# Nanobody variants against the FAD assembly factor SdhE

How does a binder grip a surface that mixes oily side chains with a run of charges? This site on SdhE, an FAD assembly factor from Gammaproteobacteria, places helices bearing leucine, tryptophan, cysteine and methionine beside a loop rich in arginine and glutamate. Covering nonpolar groups is generally favorable, whereas polar groups need new partners when they lose their water.

Target sequence: MSDIGAIELKRLRWRCRRGMRELDQLMERFLDRAFAAASDEDRALFLKVLDTEDDILWRWCMGRERPEDPALAGFVDRLLSLPP

Starting nanobody sequence: EVQLLESGGGEVQPGGSLRLSCAASGFTVSTSQMSWYRQAPGKQREWVSVIRKFGFFMYAESVKGRFTISRDNAKNTLYLQMSSLRAEDTAVYYCAKQELRGNIYWPAYWGQGTLVTVKP

The predicted pose of the binder on its target:
Amino acid sequence: MSDIGAIELKRLRWRCRRGMRELDQLMERFLDRAFAAASDEDRALFLKVLDTEDDILWRWCMGRERPEDPALAGFVDRLLSLPP
Amino acid sequence: EVQLLESGGGEVQPGGSLRLSCAASGFTVSTSQMSWYRQAPGKQREWVSVIRKFGFFMYAESVKGRFTISRDNAKNTLYLQMSSLRAEDTAVYYCAKQELRGNIYWPAYWGQGTLVTVKP
Repeated sequence: MSDIGAIELKRLRWRCRRGMRELDQLMERFLDRAFAAASDEDRALFLKVLDTEDDILWRWCMGRERPEDPALAGFVDRLLSLPP
Repeated sequence: EVQLLESGGGEVQPGGSLRLSCAASGFTVSTSQMSWYRQAPGKQREWVSVIRKFGFFMYAESVKGRFTISRDNAKNTLYLQMSSLRAEDTAVYYCAKQELRGNIYWPAYWGQGTLVTVKP
């Protein structure tokens, strides 16, 4: 288990809030359920997702486009597979 | 020989409900990315909803809270449950099977469409 400080977790949660309900729920679901137990690789991929512009994330989530980086594409698939 | 056949369209009063069906053959709906589009007279075809092969779904803002996309794996059928219908929902509704080509998903196959008319 990684030890995540309260300040960093609060910053990550702020970054999850994009102003689009579906994106907010998806990002917060990973942060709440998976981030603490995630590998260093999956945490880094999640941070890349958080750094991605909302219009690109929307295209990935709605299935208009797949990320070009295969590791990121695989992570997005796992993110979308999390149960509600 | 992918085929998509929409049904369930018709006339309905404002506030009414309809369920559209899209019977599929030649592929498996539950492992495919499927979507609904609509086209009102004189307007561009617009995206309505998608269901991803993992079960994740999204809706256009104009229909959120009123429409529900779903599928029935036993019947190999995609559905769109529409409620609280408004005049602006009048359109021909199409289901589509999307395919990944490179990094871009394309609506590669379409049904013939089913007309939904919301009477004033």

All structures and effects on binding described here are computed predictions, not laboratory measurements. Each mutant is compared with its parent, the best design up to that point.

## F54T

What happens when threonine replaces F54 in the binder's CDR2 loop?

The change is expected to hurt badly. F54 rests against target D77 in the parent, while the mutant cannot be placed reliably on SdhE. Short, branched threonine probably covers too little of this target helix.

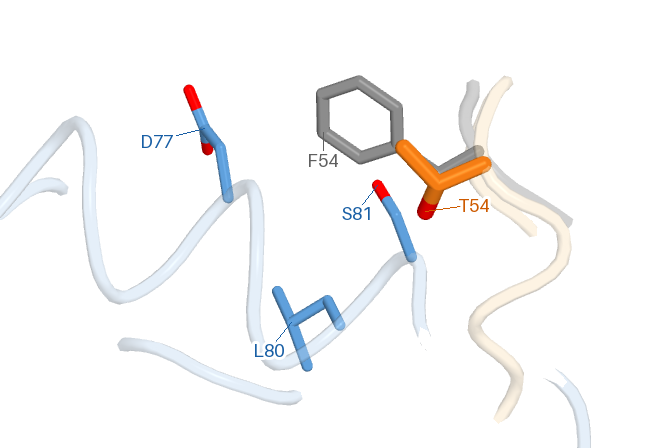
F54T laid onto the parent's pose, with the old side chain gray, the new one orange, and target D77, L80 and S81 blue. Here and below, any dashes link polar atoms that lie close in one sampled model; the discussion ignores those that don't recur across predictions.

## F54H + N103E

How does the binder fare with histidine at 54 and glutamate at 103, in CDR3?

It is a far poorer predicted binder. In the parent, F54 meets target D77, while N103 lies against target E68 and forms a backbone-to-backbone hydrogen bond with target R66. The mutant has no dependable pose. Repulsion from target E68 or histidine's greater polarity could be responsible, but the pair does not separate them.

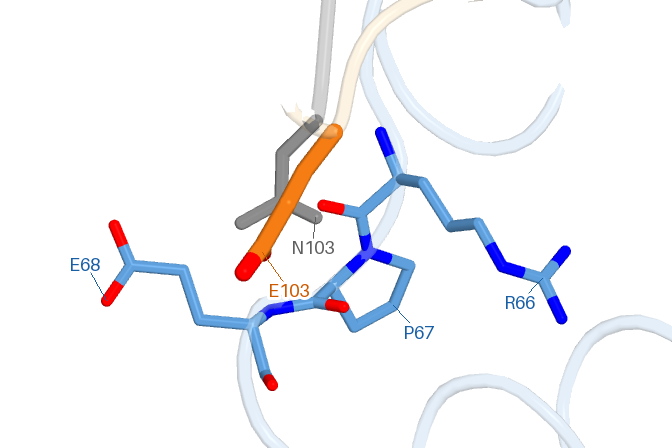
N103E laid onto the parent's pose, near target R66, P67 and E68.

## F54M

What does methionine do at binder position 54?

The modelled interface improves. Where phenylalanine touches only target D77, methionine also reaches L80 and S81. Its flexible, nonpolar chain seems to follow the helix surface better than a rigid ring. F54M is carried forward.

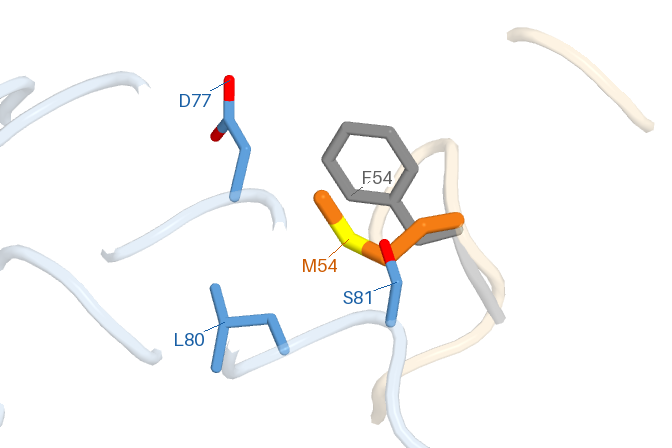
F54M beside target D77, L80 and S81.

## M54G + Y105F

What follows when binder M54 becomes glycine and Y105, in CDR3, becomes phenylalanine?

The predicted effect is strongly negative, and no trustworthy pose emerges. Glycine removes the side chain that meets target D77, L80 and S81. Phenylalanine removes the hydroxyl from a ring lying along target G63, R64 and E65. Either loss could matter, and this mutant cannot apportion the blame.

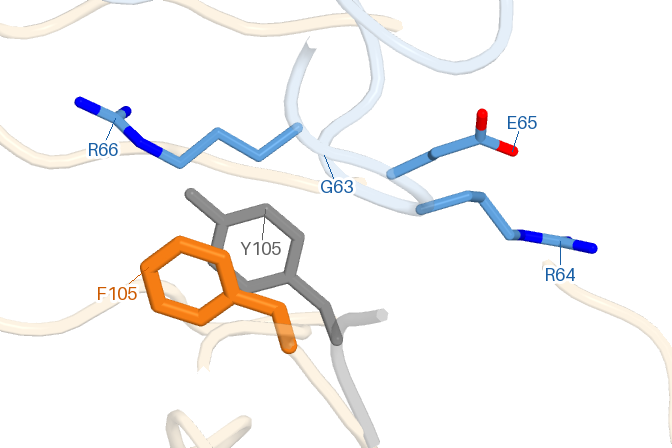
Y105F overlaid on the parent's pose, with target G63, R64, E65 and R66.

## M58A

How does trimming the binder's CDR2 residue M58 to alanine turn out?

It is predicted to be harmful. Methionine covers target W58, C61 and M62, whereas alanine keeps only the tryptophan contact. Reduced coverage of this nonpolar patch is a plausible cost in this parent, which keeps its methionine.

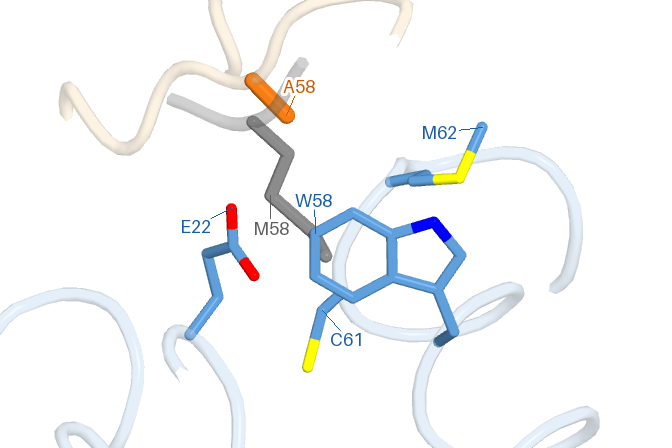
Binder M58A with target E22, W58, C61 and M62.

## M54W

What if binder position 54 carries tryptophan?

The mutant is a poorer predicted binder. Tryptophan touches target D77, L80 and S81 just as methionine does, so the contacts alone do not explain the decline. The broad, stiff ring may fit that surface less comfortably.

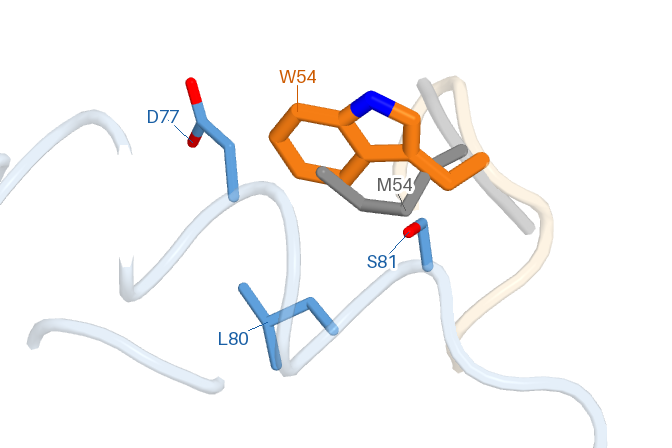
M54W next to target D77, L80 and S81.

## I104N

What comes of exchanging I104, in the binder's CDR3, for asparagine?

The modelled interface deteriorates sharply. Isoleucine sits against target E65, but asparagine only grazes target R64 and E65, and the binder shifts position. Even glutamate has a nonpolar stem, which probably suits a hydrocarbon neighbor better than an amide.

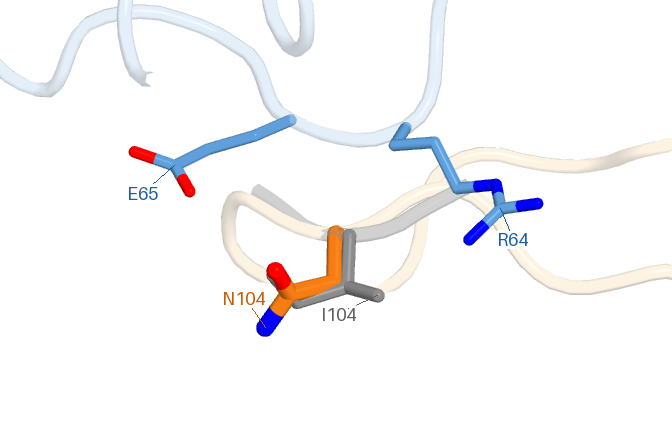
I104N near target R64 and E65.

## W106E

How does the binder respond to glutamate in place of W106 in CDR3?

This change is expected to help. Neither residue makes lasting contact with SdhE, so direct interactions offer no explanation. An effect on the shape of CDR3 or on overall charge is possible. W106E joins F54M in the parent.

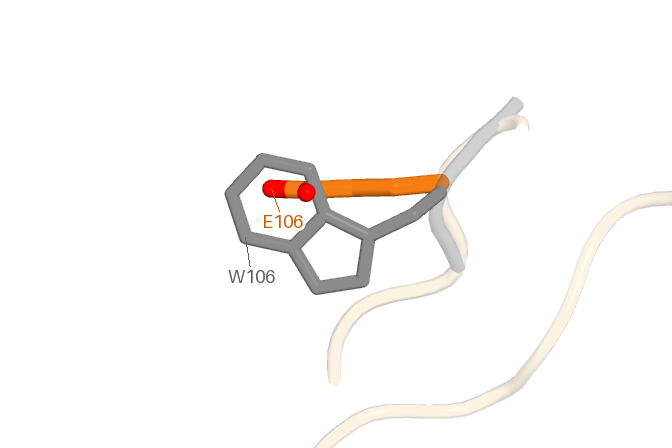
W106E, with no target residue close enough to be drawn.

## M58G

What happens when glycine replaces binder M58?

The change is predicted to be harmless, leaving the mutant about level with its parent. Methionine's contacts with target W58, C61 and M62 dwindle to a faint touch on M62, but binder F56 now also meets that residue. This may compensate, although the parent also differs from the one in which alanine hurt. M58G is not carried forward.

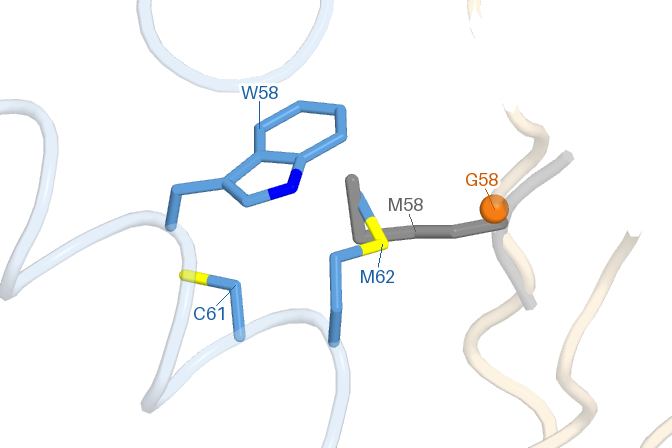
Binder M58G beside target W58, C61 and M62.

## M54T

How does threonine compare with methionine at binder position 54?

It makes a much poorer predicted binder. Threonine stays against target L80 and S81 and gains a hydrogen bond to the L80 backbone, but loses touch with D77. The new bond apparently cannot replace the coverage of a longer nonpolar chain.

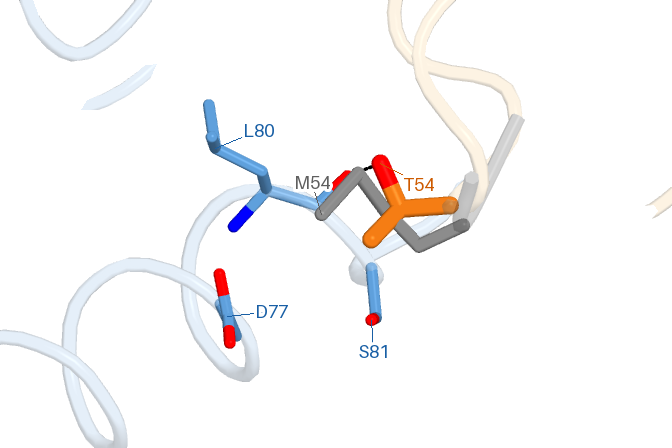
M54T with target D77, L80 and S81.

## Q33H

What is the effect of histidine in place of Q33 in the binder's CDR1?

The predicted effect is negative and large. Glutamine nestles against target G63 and hydrogen-bonds to its backbone, while the histidine mutant finds no reliable placement. Histidine can form hydrogen bonds too, but its ring probably cannot reproduce glutamine's reach and angle.

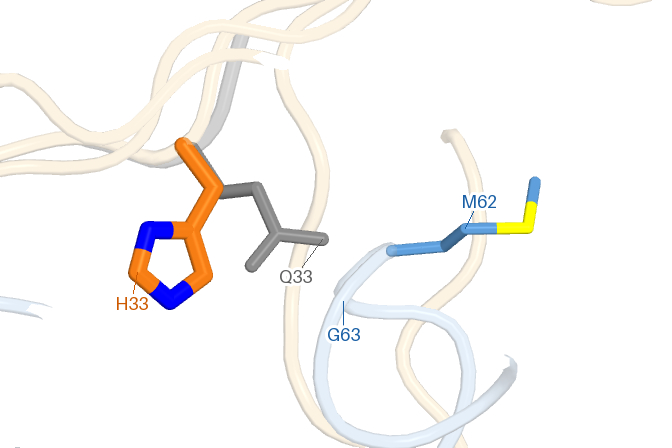
Q33H near target M62 and G63.

## Y105F

What does the binder change Y105F do on its own?

It is expected to hurt severely. In this parent, tyrosine lies along target G63, R64, E65 and R66. Phenylalanine loses the R66 contact, though it keeps the others and the main-chain hydrogen bond with target R64. The hydroxyl is the only chemical difference, suggesting that a polar tip matters against this charged loop.

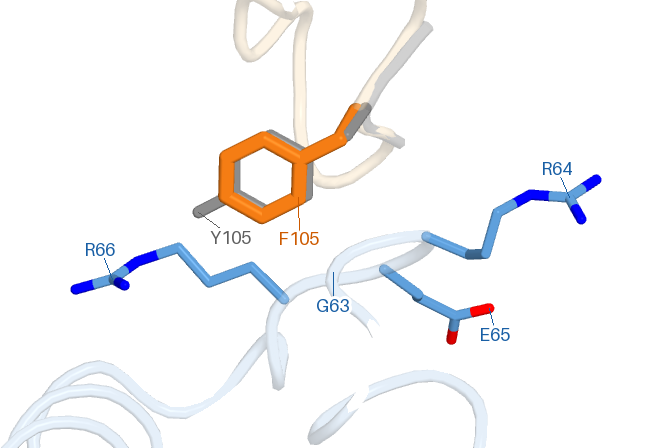
Y105F alongside target G63, R64, E65 and R66.

## F57T + M58A

How do threonine at 57 and alanine at 58 perform together in the binder's CDR2?

The mutant is a better predicted binder. Position 57 has no persistent target contact before or after, and alanine only brushes target W58 and M62, where methionine covers both and C61. Elsewhere, binder F56 gains contact with target W58, and binder R52 comes near the like-charged target R66.

Since M58A alone hurts in an earlier parent, F57T may help the loop settle differently, but it is never tested alone. Both changes are carried forward.

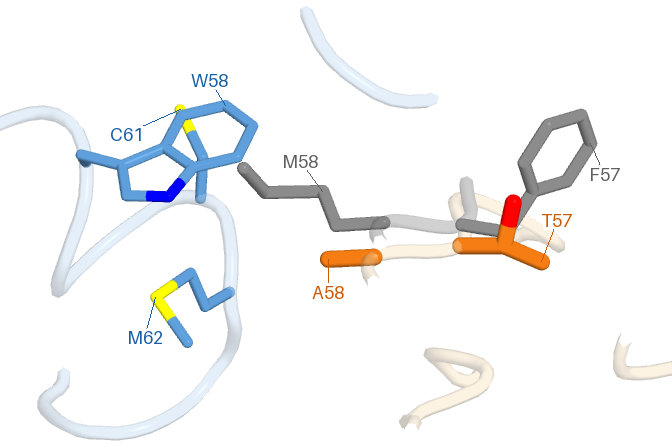
Binder F57T + M58A with target W58, C61 and M62.

## F56V

What results from putting valine in place of F56 in the binder's CDR2?

The change is predicted to be very harmful. Phenylalanine spans target L26, W58, C61 and L80, and with valine the binder's placement becomes uncertain. Valine is also nonpolar, but presumably too short to bridge this patch.

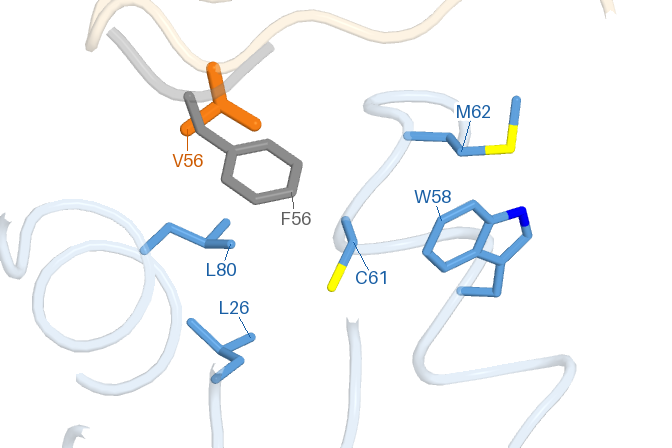
F56V among target L26, W58, C61, M62 and L80.

## A58Y + N103K

What about tyrosine at binder position 58 together with lysine at 103?

The pair is expected to hurt greatly, and yields no convincing pose. In the parent, A58 skims target W58 and M62, while N103 touches target E68 and bonds through its backbone to target R66. Tyrosine might crowd the interface, or lysine might fit the loop poorly despite the nearby glutamate. Neither cause is isolated.

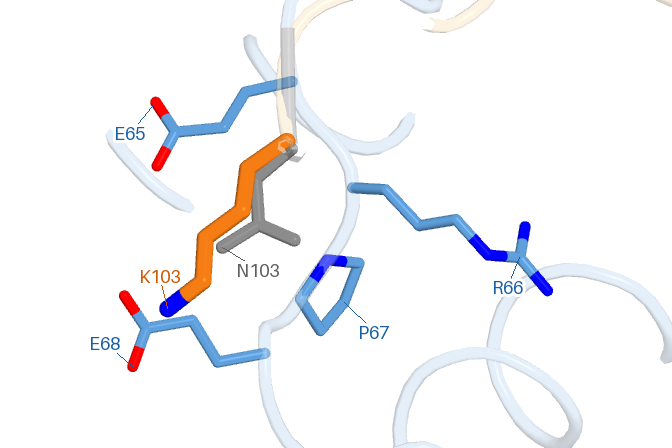
N103K laid onto the parent's pose, with target E65, R66, P67 and E68.

## K53G + M54S

How does the binder fare with glycine at 53 and serine at 54 in CDR2?

The modelled interface deteriorates. Position 53 has no steady partner on the target either way, and serine retains target L80 while giving up D77 and S81. Binder R52 gains a salt bridge with target D77 and is no longer close to target R66. These favorable-looking shifts may be outweighed by lost coverage at 54 or a looser loop.

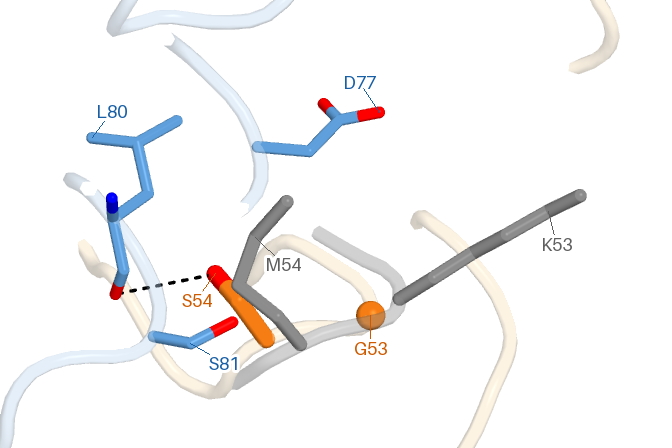
K53G + M54S near target D77, L80 and S81.

## M54S + T57I

What if serine at binder position 54 is paired with isoleucine at 57?

The predicted effect is heavily negative. Serine again keeps only target L80, and position 57 makes no lasting contact with either side chain. Binder R52 leaves the vicinity of target R66, this time without gaining a salt bridge. That could contribute to the steeper decline, but so could T57I or the absence of K53G.

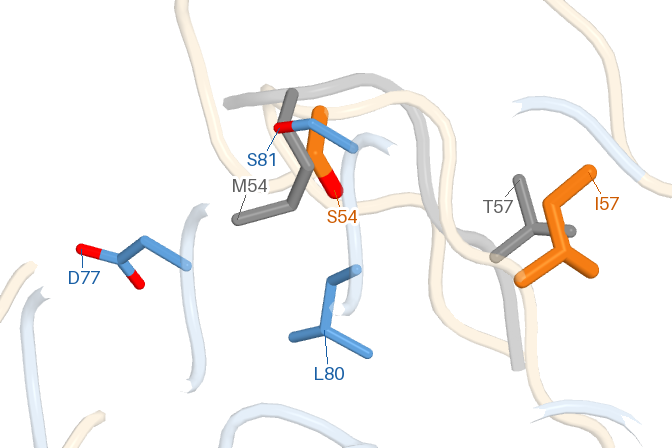
M54S + T57I beside target D77, L80 and S81.

## F54M + F57T + M58A + W106E

The best design overall is the F57T + M58A mutant, which inherits F54M and W106E. It is a far better predicted binder than the starting nanobody, and its interface is modelled with confidence.

Final sequence: EVQLLESGGGEVQPGGSLRLSCAASGFTVSTSQMSWYRQAPGKQREWVSVIRKMGFTAYAESVKGRFTISRDNAKNTLYLQMSSLRAEDTAVYYCAKQELRGNIYEPAYWGQGTLVTVKP

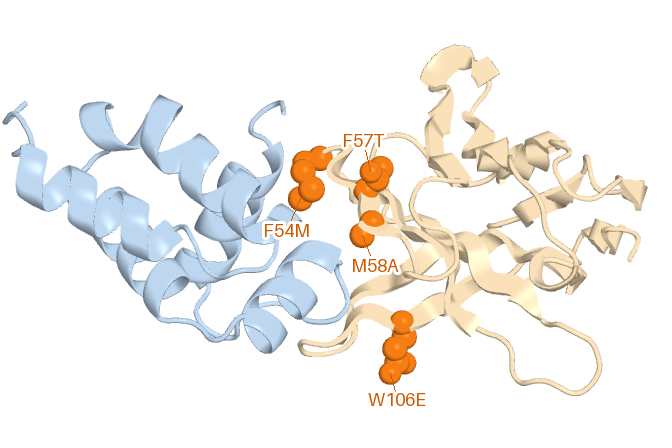
The whole final complex, with the target pale blue, the binder pale orange, and side chains that differ from the start shown as orange spheres.

## What SdhE wants from a binder

Against the target's helices, the predictions favor nonpolar CDR2 side chains with enough reach. Binder F56 spreads its ring across target L26, W58, C61 and L80, and flexible M54 follows target D77, L80 and S81. Phenylalanine and tryptophan do less well at 54, and every mutant with a short residue there falls behind, as does the one with valine at 56.

Along the target's charged loop, the predictions favor backbone hydrogen bonds and closely fitted side chains. Binder Q33 offers an amide to the backbone of target G63, I104 lays hydrocarbon against target E65, and Y105 bonds to the backbone of target R64 while extending to R66. Histidine at 33, asparagine at 104 and phenylalanine at 105 are each best avoided. Binder N103 also seems worth keeping, although its charged replacements appear only alongside other changes.

Other binder residues take part without being varied: R52 hydrogen-bonds to the backbone of target W60 and C61, L100 meets target R66, framework W47 covers target M62, and framework K64 forms a salt bridge with target E22.

Binder position 58 can be small in some settings, notably where F56 gains contact nearby. At binder positions 57 and 106, which make no steady contact with SdhE, the favored design has polar residues in place of aromatic ones, though only W106E is shown by itself to improve predicted binding.